User: The target is a tail assembly chaperone from Caudoviricetes: MAKQPQFTVRDIDGEPIAGDDRLDSSLKYIAAEADGYITNRAQEVVYDARPVALPEESPDEEEDDSAEDRVRS

The starting antibody Fv is: VH: EVQLVQSGAEVKKPGESLKISCKGSGYIITNLVIGWVRQMPGKGLEWMGMIFLDDSVTRYSPSFQGQVTISADKSITTAYLQWSSLKASDTAMYYCARVRFIEYVFILDPWGQGTLVTVSS VL: DIVMTQTPLSSPVTLGQPASISCRSSQSLVNIAGNNVLSWLQQRPGQPPRLLIYKGSTRFSGVPDRFSGSGAGTDFTLKISRVEAEDVGVYYCMQGVQLPFTFGGGTKVEIK

Backbone model:
């Protein structure tokens, strides 16, 4: 029986593109090159290389909206 | 554009040590990964291993594990291939290449110009 | 390790005529994302290898359209539609789906 990996690299659309039981440089490299992220089996994001979006011109938004910096750029 | 420039040709005797280099240059190099490939005289290409310059993690081909040391100095964007005791069978051309992940596949581009290592009595 | 088998070993061709090179792998080269992780490399005499084709069929930047790749899974082909003098060299297939990366044994293209 095939076992799900402990860590899954996902592209910006959430599609799996790689996986491994160790969170190491290979998975982080793939995530960074794909502008994606890595989840564990609980679907928690444990590494995130997605591009940071600047806040839009919403009247009630400031510098703390949904945008986030790339973890390892 | 990234370029890889390797150190010059070497002529050595069996039992001597050697460290050859591969220096990356170009506009912006983040997450640089350098692989090493051997080409014995008149033969094909053999994957030796690679190093992630950001954290110096190495991944060796099983055939080369324990036979060479791959290392890096991130501050000068340089990877190294090193032997502690050369054998005549180490005579070969050694290439470095950048390991890239594009469109969800690994590729090797660009390649360094190669370093000829000749080991003879 | 994935074994990569290239044929022919040597391909002498007349200028302007086609050449065809086969690469077969001992295992599927399709990765989890559904892509064929198969590259074709060209090594001209005295030069380092250079990337021609990746993903089995995608031409790399700057590669002339006389080079084409086809195939999937375990069976891949590189074709040169009209061989030119500058195409002389050794061609290698390479799999990048799993470590260690492995190469075919090479095919020498030469003008007869």
């Amino acid at each position: 029986m095939a076992k799900q990996p402990q860590f899954t690299v996902r592209d910006i659309d959430g599609e799996p593109i790689a996986g491994d039981d160790r969170l190491d440089s290979s998975l982080k490299y793939i995530a960074a090159e794909a502008d994606g992220y890595i989840t564990n089996r609980a679907q928690e994001v444990v590494y995130d290389a997605r591009p940071v979006a600047l806040p839009e011109e919403s009247p009630d938004e400031e510098e703390d909206d949904s945008a986030e910096d790339r973890v390892r750029s | 554009e990234v370029q890889l420039v390797q150190s010059g040709a070497e002529v050595k005797k069996p039992g001597e040590s050697l460290k050859i280099s591969c220096k990356g240059s170009g506009y912006i190099i983040t997450n640089l990964v350098i692989g090493w490939v051997r080409q014995m005289p008149g033969k094909g290409l053999e994957w030796m291993g690679m190093i992630f310059l950001d954290d110096s993690v190495t991944r060796y081909s099983p055939s080369f594990q324990g036979q060479v040391t791959i290392s890096a100095d991130k501050s000068i964007t340089t990877a190294y291939l090193q032997w502690s005791s050369l054998k005549a069978s180490d005579t070969a051309m050694y290439y470095c290449a950048r390991v890239r992940f594009i469109e969800y596949v690994f590729i090797l581009d660009p390649w360094g110009q190669g370093t000829l290592v000749t080991v003879s009595s | 390790d994935i074994v990569m088998t290239q044929t022919p070993l040597s391909s002498p061709v007349t200028l302007g005529q086609p050449a065809s090179i086969s690469c077969r792998s001992s295992q599927s080269l399709v990765n989890i994302a559904g892509n064929n992780v198969l590259s074709w490399l060209q090594q001209r005499p005295g030069q380092p290898p250079r990337l021609l084709i990746y993903k089995g069929s995608t031409r790399f930047s700057g590669v002339p359209d006389r080079f084409s790749g086809s195939g999937a899974g375990t069976d891949f082909t590189l074709k040169i539609s009209r061989v030119e003098a500058e195409d002389v060299g050794v061609y290698y297939c390479m799999q990048g789906v799993q470590l260690p990366f492995t190469f075919g044994g090479g095919t020498k293209v030469e003008i007869k």

Where is the site?

Reply: It spans a helical stretch (Ser25, Ser26, Tyr29, Ile30, Ala32, Glu33, Ala34), a strand (Ile17, Ala18, Gly19) and loop residues Asp11, Pro16, Arg22 and Asp24. Target residues have no prefix, while H: and L: mark the antibody's heavy and light chains, each numbered sequentially. All structures and outcomes here are computed predictions, and real binding may differ.

User: With the start as our template, the running best, what comes of tryptophan in place of H:Val33 in CDR-H1 and histidine in place of H:Val57 in CDR-H2?

Reply: The pair is expected to reduce affinity. Both add bulk, but neither template nor variant is placed reliably on the target, so contacts offer no explanation.

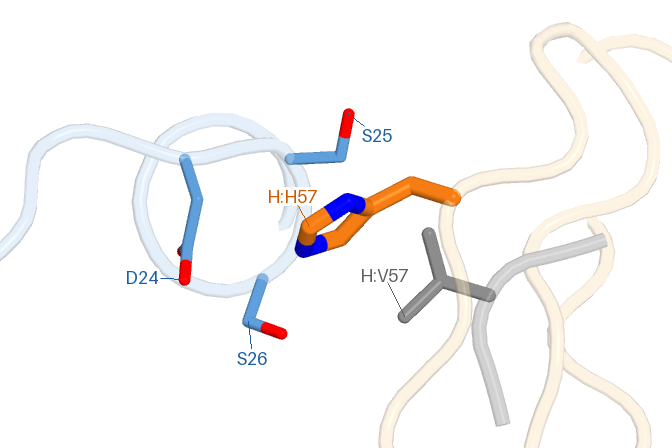
Histidine in place of H:Val57 near Asp24, Ser25 and Ser26, with the old side chain gray, the new orange and the target blue. Here and below, any dashes link polar atoms that lie close in one sampled model; some don't hold up in repeat predictions, and the text doesn't count them.

User: What about tyrosine in place of H:Phe101 in CDR-H3?

Reply: Predicted binding is essentially unchanged, so the template stays. The tyrosine, which adds a hydroxyl, does settle against Tyr29, Ile30 and Glu33, whereas the phenylalanine has no dependable placement.

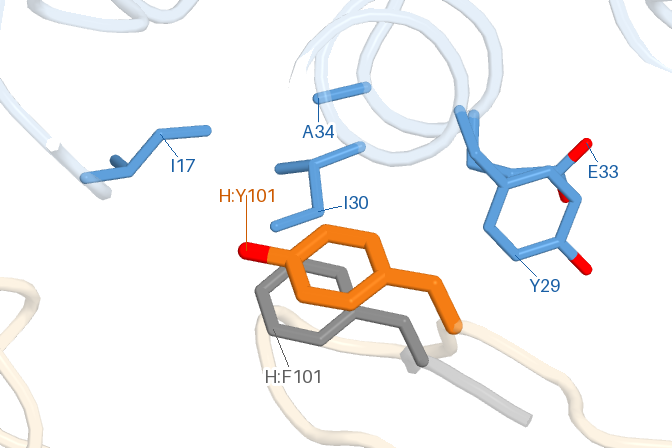
Tyrosine in place of H:Phe101, with Tyr29, Ile30 and Glu33.

User: And asparagine in place of H:Phe101?

Reply: This replacement is predicted to diminish binding. Losing the ring may remove useful packing surface, though the pose is too uncertain to tell.

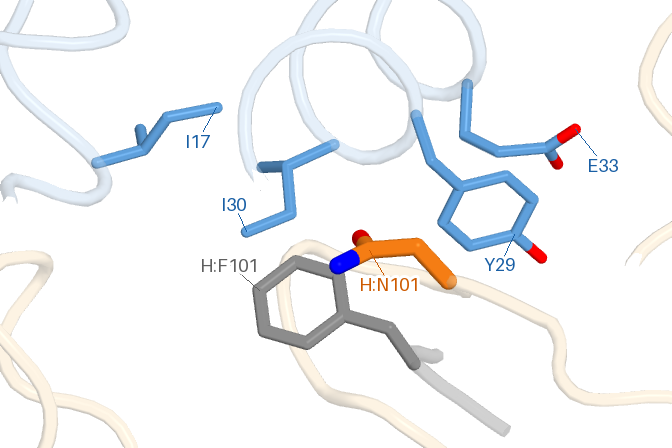
Asparagine in place of H:Phe101, with Tyr29, Ile30 and Glu33.

User: How about threonine in place of H:Val33, with leucine in place of L:Ala33 in CDR-L1?

Reply: Together they are expected to reduce affinity. One adds polarity and the other bulk, but no trustworthy pose shows which matters.

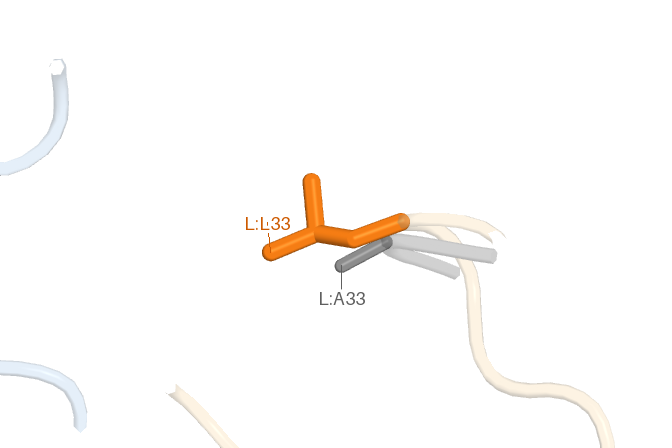
Leucine in place of L:Ala33, with the old binder overlaid on the new pose.

User: Suppose threonine in place of H:Val33 comes with isoleucine in place of H:Val99 in CDR-H3?

Reply: That step is also predicted to diminish binding, with the pose still unresolved. Threonine is common to both losses, but is never tested alone.

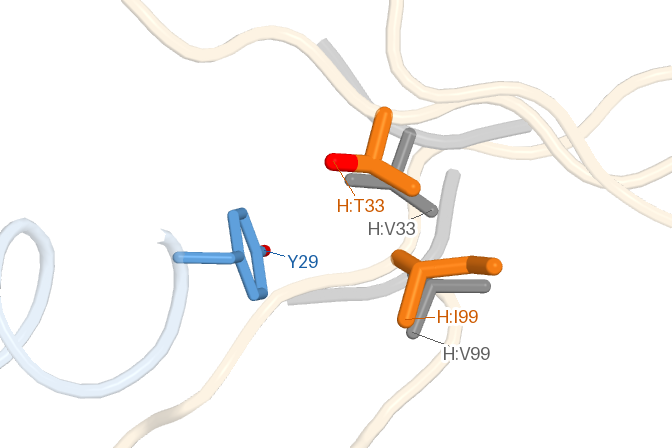
Threonine in place of H:Val33 and isoleucine in place of H:Val99, with Tyr29.

User: What of valine in place of H:Phe52 in CDR-H2 and glutamine in place of H:Phe101?

Reply: Reduced affinity is expected. Two aromatic rings disappear at once, and without a settled pose neither can be singled out.

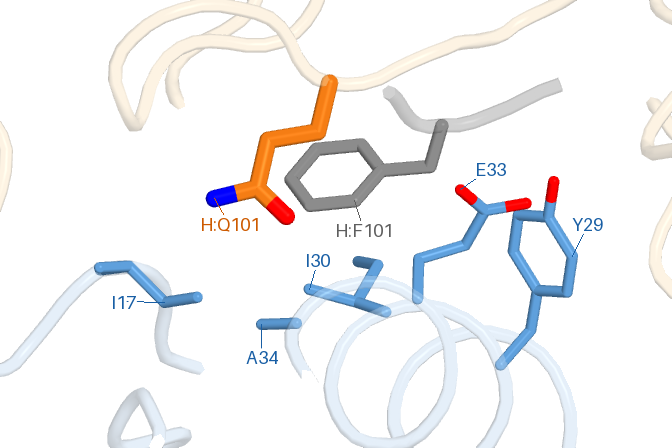
Glutamine in place of H:Phe101, with Tyr29, Ile30 and Glu33.

User: And glutamine in place of H:Val57, with serine in place of L:Ile32 in CDR-L1?

Reply: These are predicted to diminish binding, so the start remains the template. Both turn hydrophobic side chains polar, but the uncertain placement leaves the cause open.

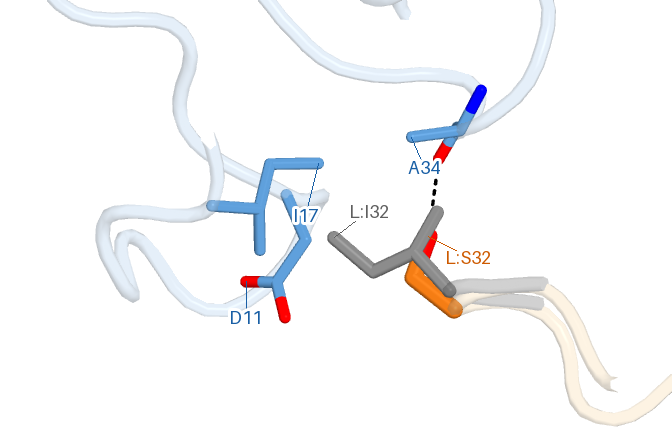
Serine in place of L:Ile32, with Asp11, Ile17 and Ala34, the old binder overlaid on the new pose.

User: What happens with aspartate in place of H:Val57 and tyrosine in place of H:Phe101?

Reply: This step is expected to enhance affinity greatly, and it becomes the template. The previously uncertain pose is now defined: H:Asp57 rests against Ser25 and hydrogen-bonds to it, while H:Tyr101 lies against Ile30 and Glu33. Since tyrosine alone changes little, aspartate appears to make the difference, perhaps through a bond that valine's side chain cannot form. Whether it needs the tyrosine is untested.

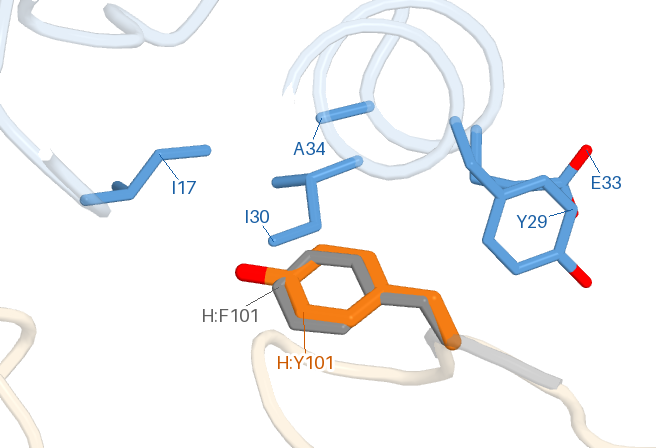
Tyrosine in place of H:Phe101, with Ile17, Tyr29, Ile30 and Glu33.

User: How does methionine in place of L:Ile32 fare?

Reply: It is predicted to boost binding and is carried forward. Both side chains touch Pro16, Ile17 and Ala18, although the pose shifts. Flexible, unbranched methionine may fit this strand more comfortably, but the unchanged partners do not establish that.

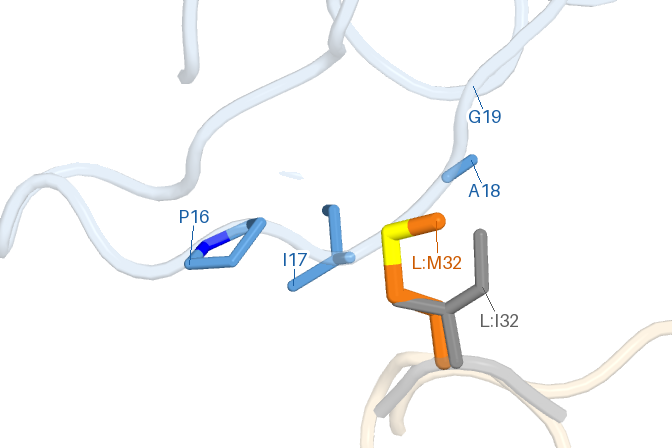
Methionine in place of L:Ile32, with Pro16, Ile17 and Ala18.

User: What about serine in place of H:Asp57, with lysine in place of L:Asn35 in CDR-L1?

Reply: Enhanced affinity is expected, and both join the template. The pose shifts, and serine keeps the hydrogen bond to Ser25 without aspartate's packing. Neither residue at L:35 makes a lasting target contact. Removing a negative charge near Asp24, or adding a positive one against an acidic target, could help, but the effects cannot be separated.

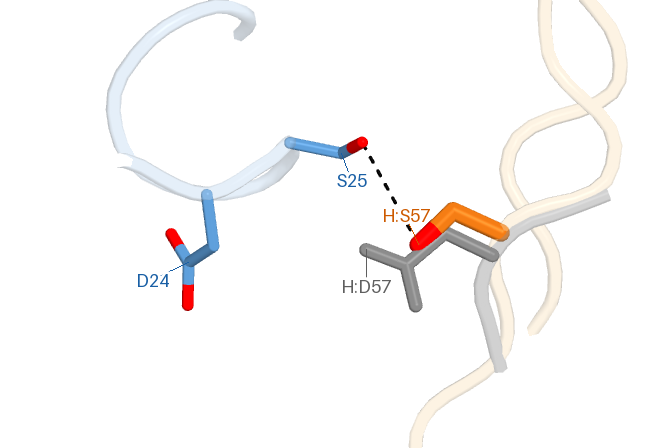
Serine in place of H:Asp57, with Asp24 and Ser25.

User: And valine in place of H:Phe52, with isoleucine in place of L:Ala33?

Reply: They are predicted to diminish binding sharply. In the template, H:Phe52 covers Ser25, Ser26 and Tyr29, and L:Ala33 sits against Ile17, while the variant has no reliable pose. Valine may be too small to span the helix, or isoleucine may crowd the strand.

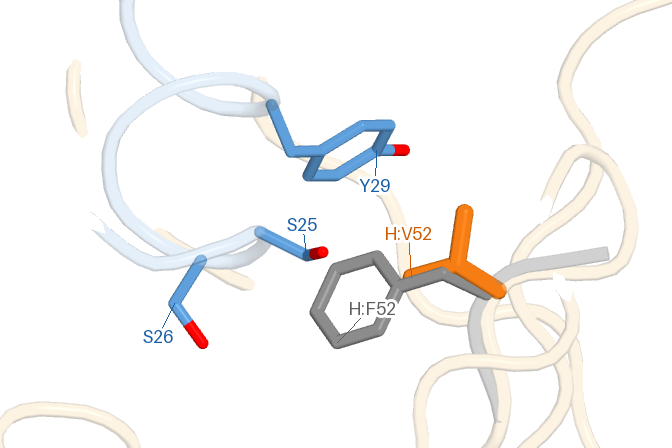
Valine in place of H:Phe52, overlaid on the template's pose, with Ser25, Ser26 and Tyr29.

User: What does glutamine in place of H:Asn31 in CDR-H1 do?

Reply: Expected affinity stays about level, and the template keeps asparagine. Either amide leans on Tyr29, so the extra length seems to add nothing.

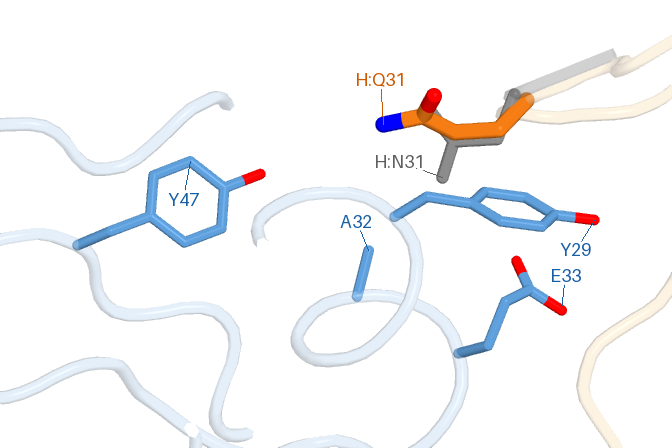
Glutamine in place of H:Asn31, with Tyr29, Ala32 and Glu33.

User: How about glutamate in place of H:Arg59 in CDR-H2 and serine in place of L:Met32?

Reply: This pair is expected to reduce affinity severely. H:Arg59 forms a salt bridge with Asp24, despite lying near the like-charged Arg22, and L:Met32 covers Pro16, Ile17 and Ala18. With both replaced, the pose becomes uncertain. Glutamate could repel Asp24, and serine offers little hydrophobic surface, so either may contribute.

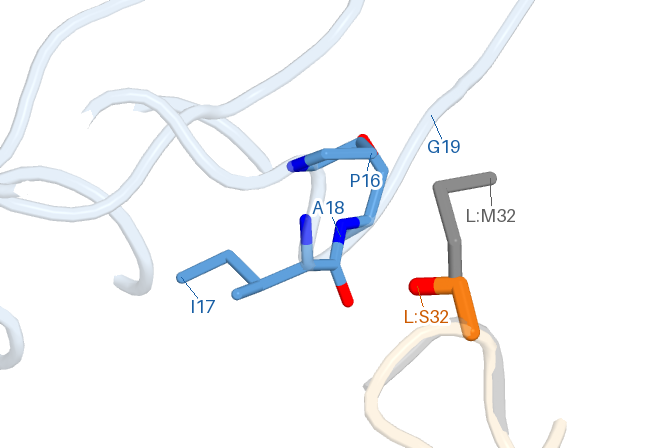
Serine in place of L:Met32, overlaid on the template's pose, with Pro16, Ile17 and Ala18.

User: What follows from leucine in place of H:Arg100 in CDR-H3 and leucine in place of L:Ala33?

Reply: Greatly diminished binding is predicted, with no dependable placement. H:Arg100 only grazes Tyr29 in the template, though it might matter for charge or loop shape. Alternatively, leucine may not fit where L:Ala33 meets Ile17.

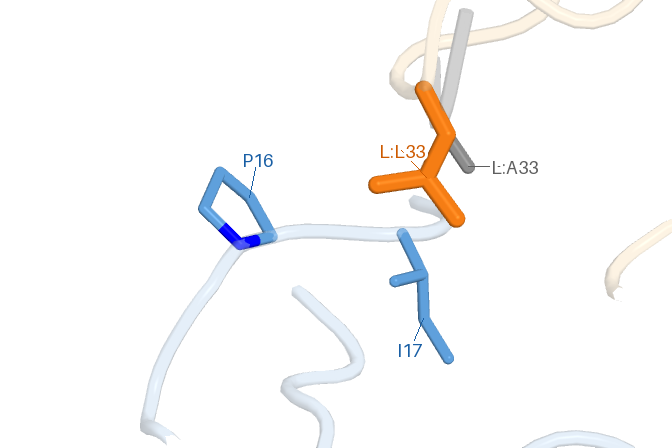
Leucine in place of L:Ala33, with Pro16 and Ile17.

User: And arginine in place of H:Phe52, with leucine in place of H:Tyr101?

Reply: The step is expected to reduce affinity steeply. Both template rings touch Tyr29, with H:Phe52 also reaching Ser25 and Ser26, and H:Tyr101 reaching Ile30 and Glu33. Without them no clear pose remains, suggesting that the helix suits broad aromatic surfaces at one or both positions.

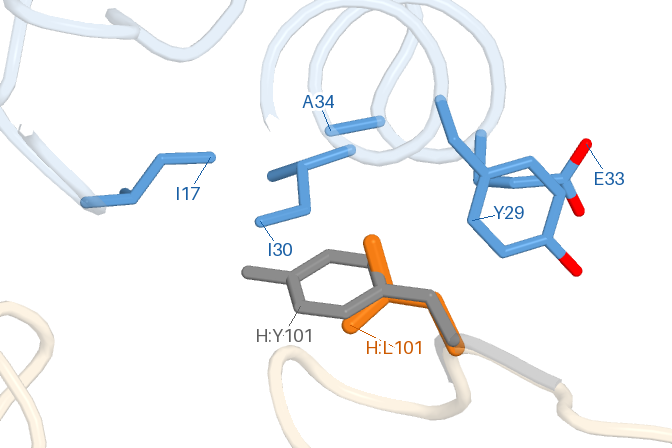
Leucine in place of H:Tyr101, overlaid on the template's pose, with Tyr29, Ile30 and Glu33.

User: What about leucine in place of H:Ser57 and phenylalanine in place of H:Tyr101?

Reply: These replacements are predicted to diminish binding and are not kept. In a shifted pose, leucine touches Asp24, Ser25 and Ser26 but lacks serine's hydrogen bond to Ser25. Phenylalanine retains Ile30 and Glu33 but loses Tyr29. Either loss could account for the result.

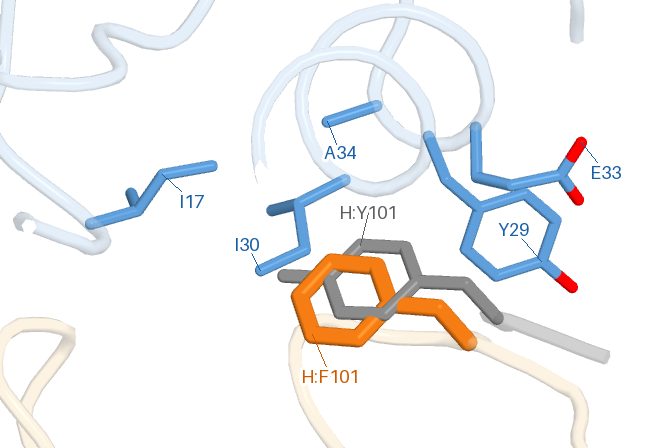
Phenylalanine in place of H:Tyr101, with Tyr29, Ile30 and Glu33.

User: Which design ranks highest overall?

Reply: The template carrying H:Ser57, H:Tyr101, L:Met32 and L:Lys35, a combination expected to enhance affinity greatly over the start, with a confidently modelled interface. Its sequence is: VH: EVQLVQSGAEVKKPGESLKISCKGSGYIITNLVIGWVRQMPGKGLEWMGMIFLDDSSTRYSPSFQGQVTISADKSITTAYLQWSSLKASDTAMYYCARVRYIEYVFILDPWGQGTLVTVSS VL: DIVMTQTPLSSPVTLGQPASISCRSSQSLVNMAGKNVLSWLQQRPGQPPRLLIYKGSTRFSGVPDRFSGSGAGTDFTLKISRVEAEDVGVYYCMQGVQLPFTFGGGTKVEIK

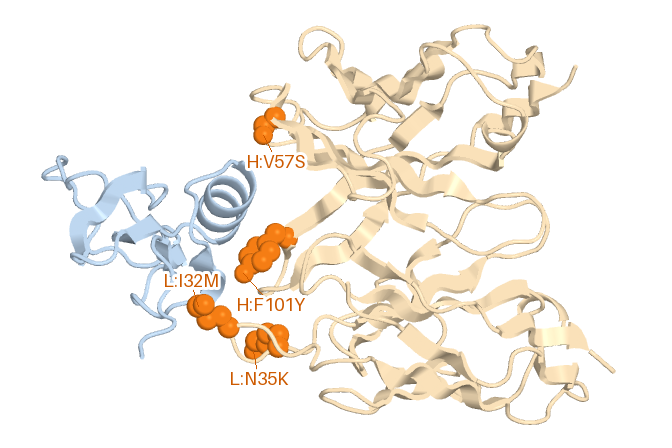
The whole final complex, with the target pale blue, the binder pale orange and side chains that differ from the start as orange spheres.

User: What does this target want from a binder?

Reply: On the helix, the predictions favor aromatic rings at H:52 and H:101. Tyr29 is the hub, also touched by H:Asn31, H:Val33 and H:Phe106 and hydrogen-bonded by the backbone of H:Val99. Near Ser25, they favor a short hydrogen-bonding residue at H:57 alongside H:Asp55, with positive H:Arg59 pairing with Asp24.

Along the strand, they favor flexible, hydrophobic methionine at L:32 and small alanine at L:33, while H:Tyr104 touches Ile17 and hydrogen-bonds to Asp11.

They argue against removing the rings at H:52 and H:101, enlarging H:57 or L:33, replacing H:Val33 with threonine or tryptophan, reversing the charge at H:59, or putting serine at L:32. Most of these cautions come from paired replacements, so each position's share remains uncertain.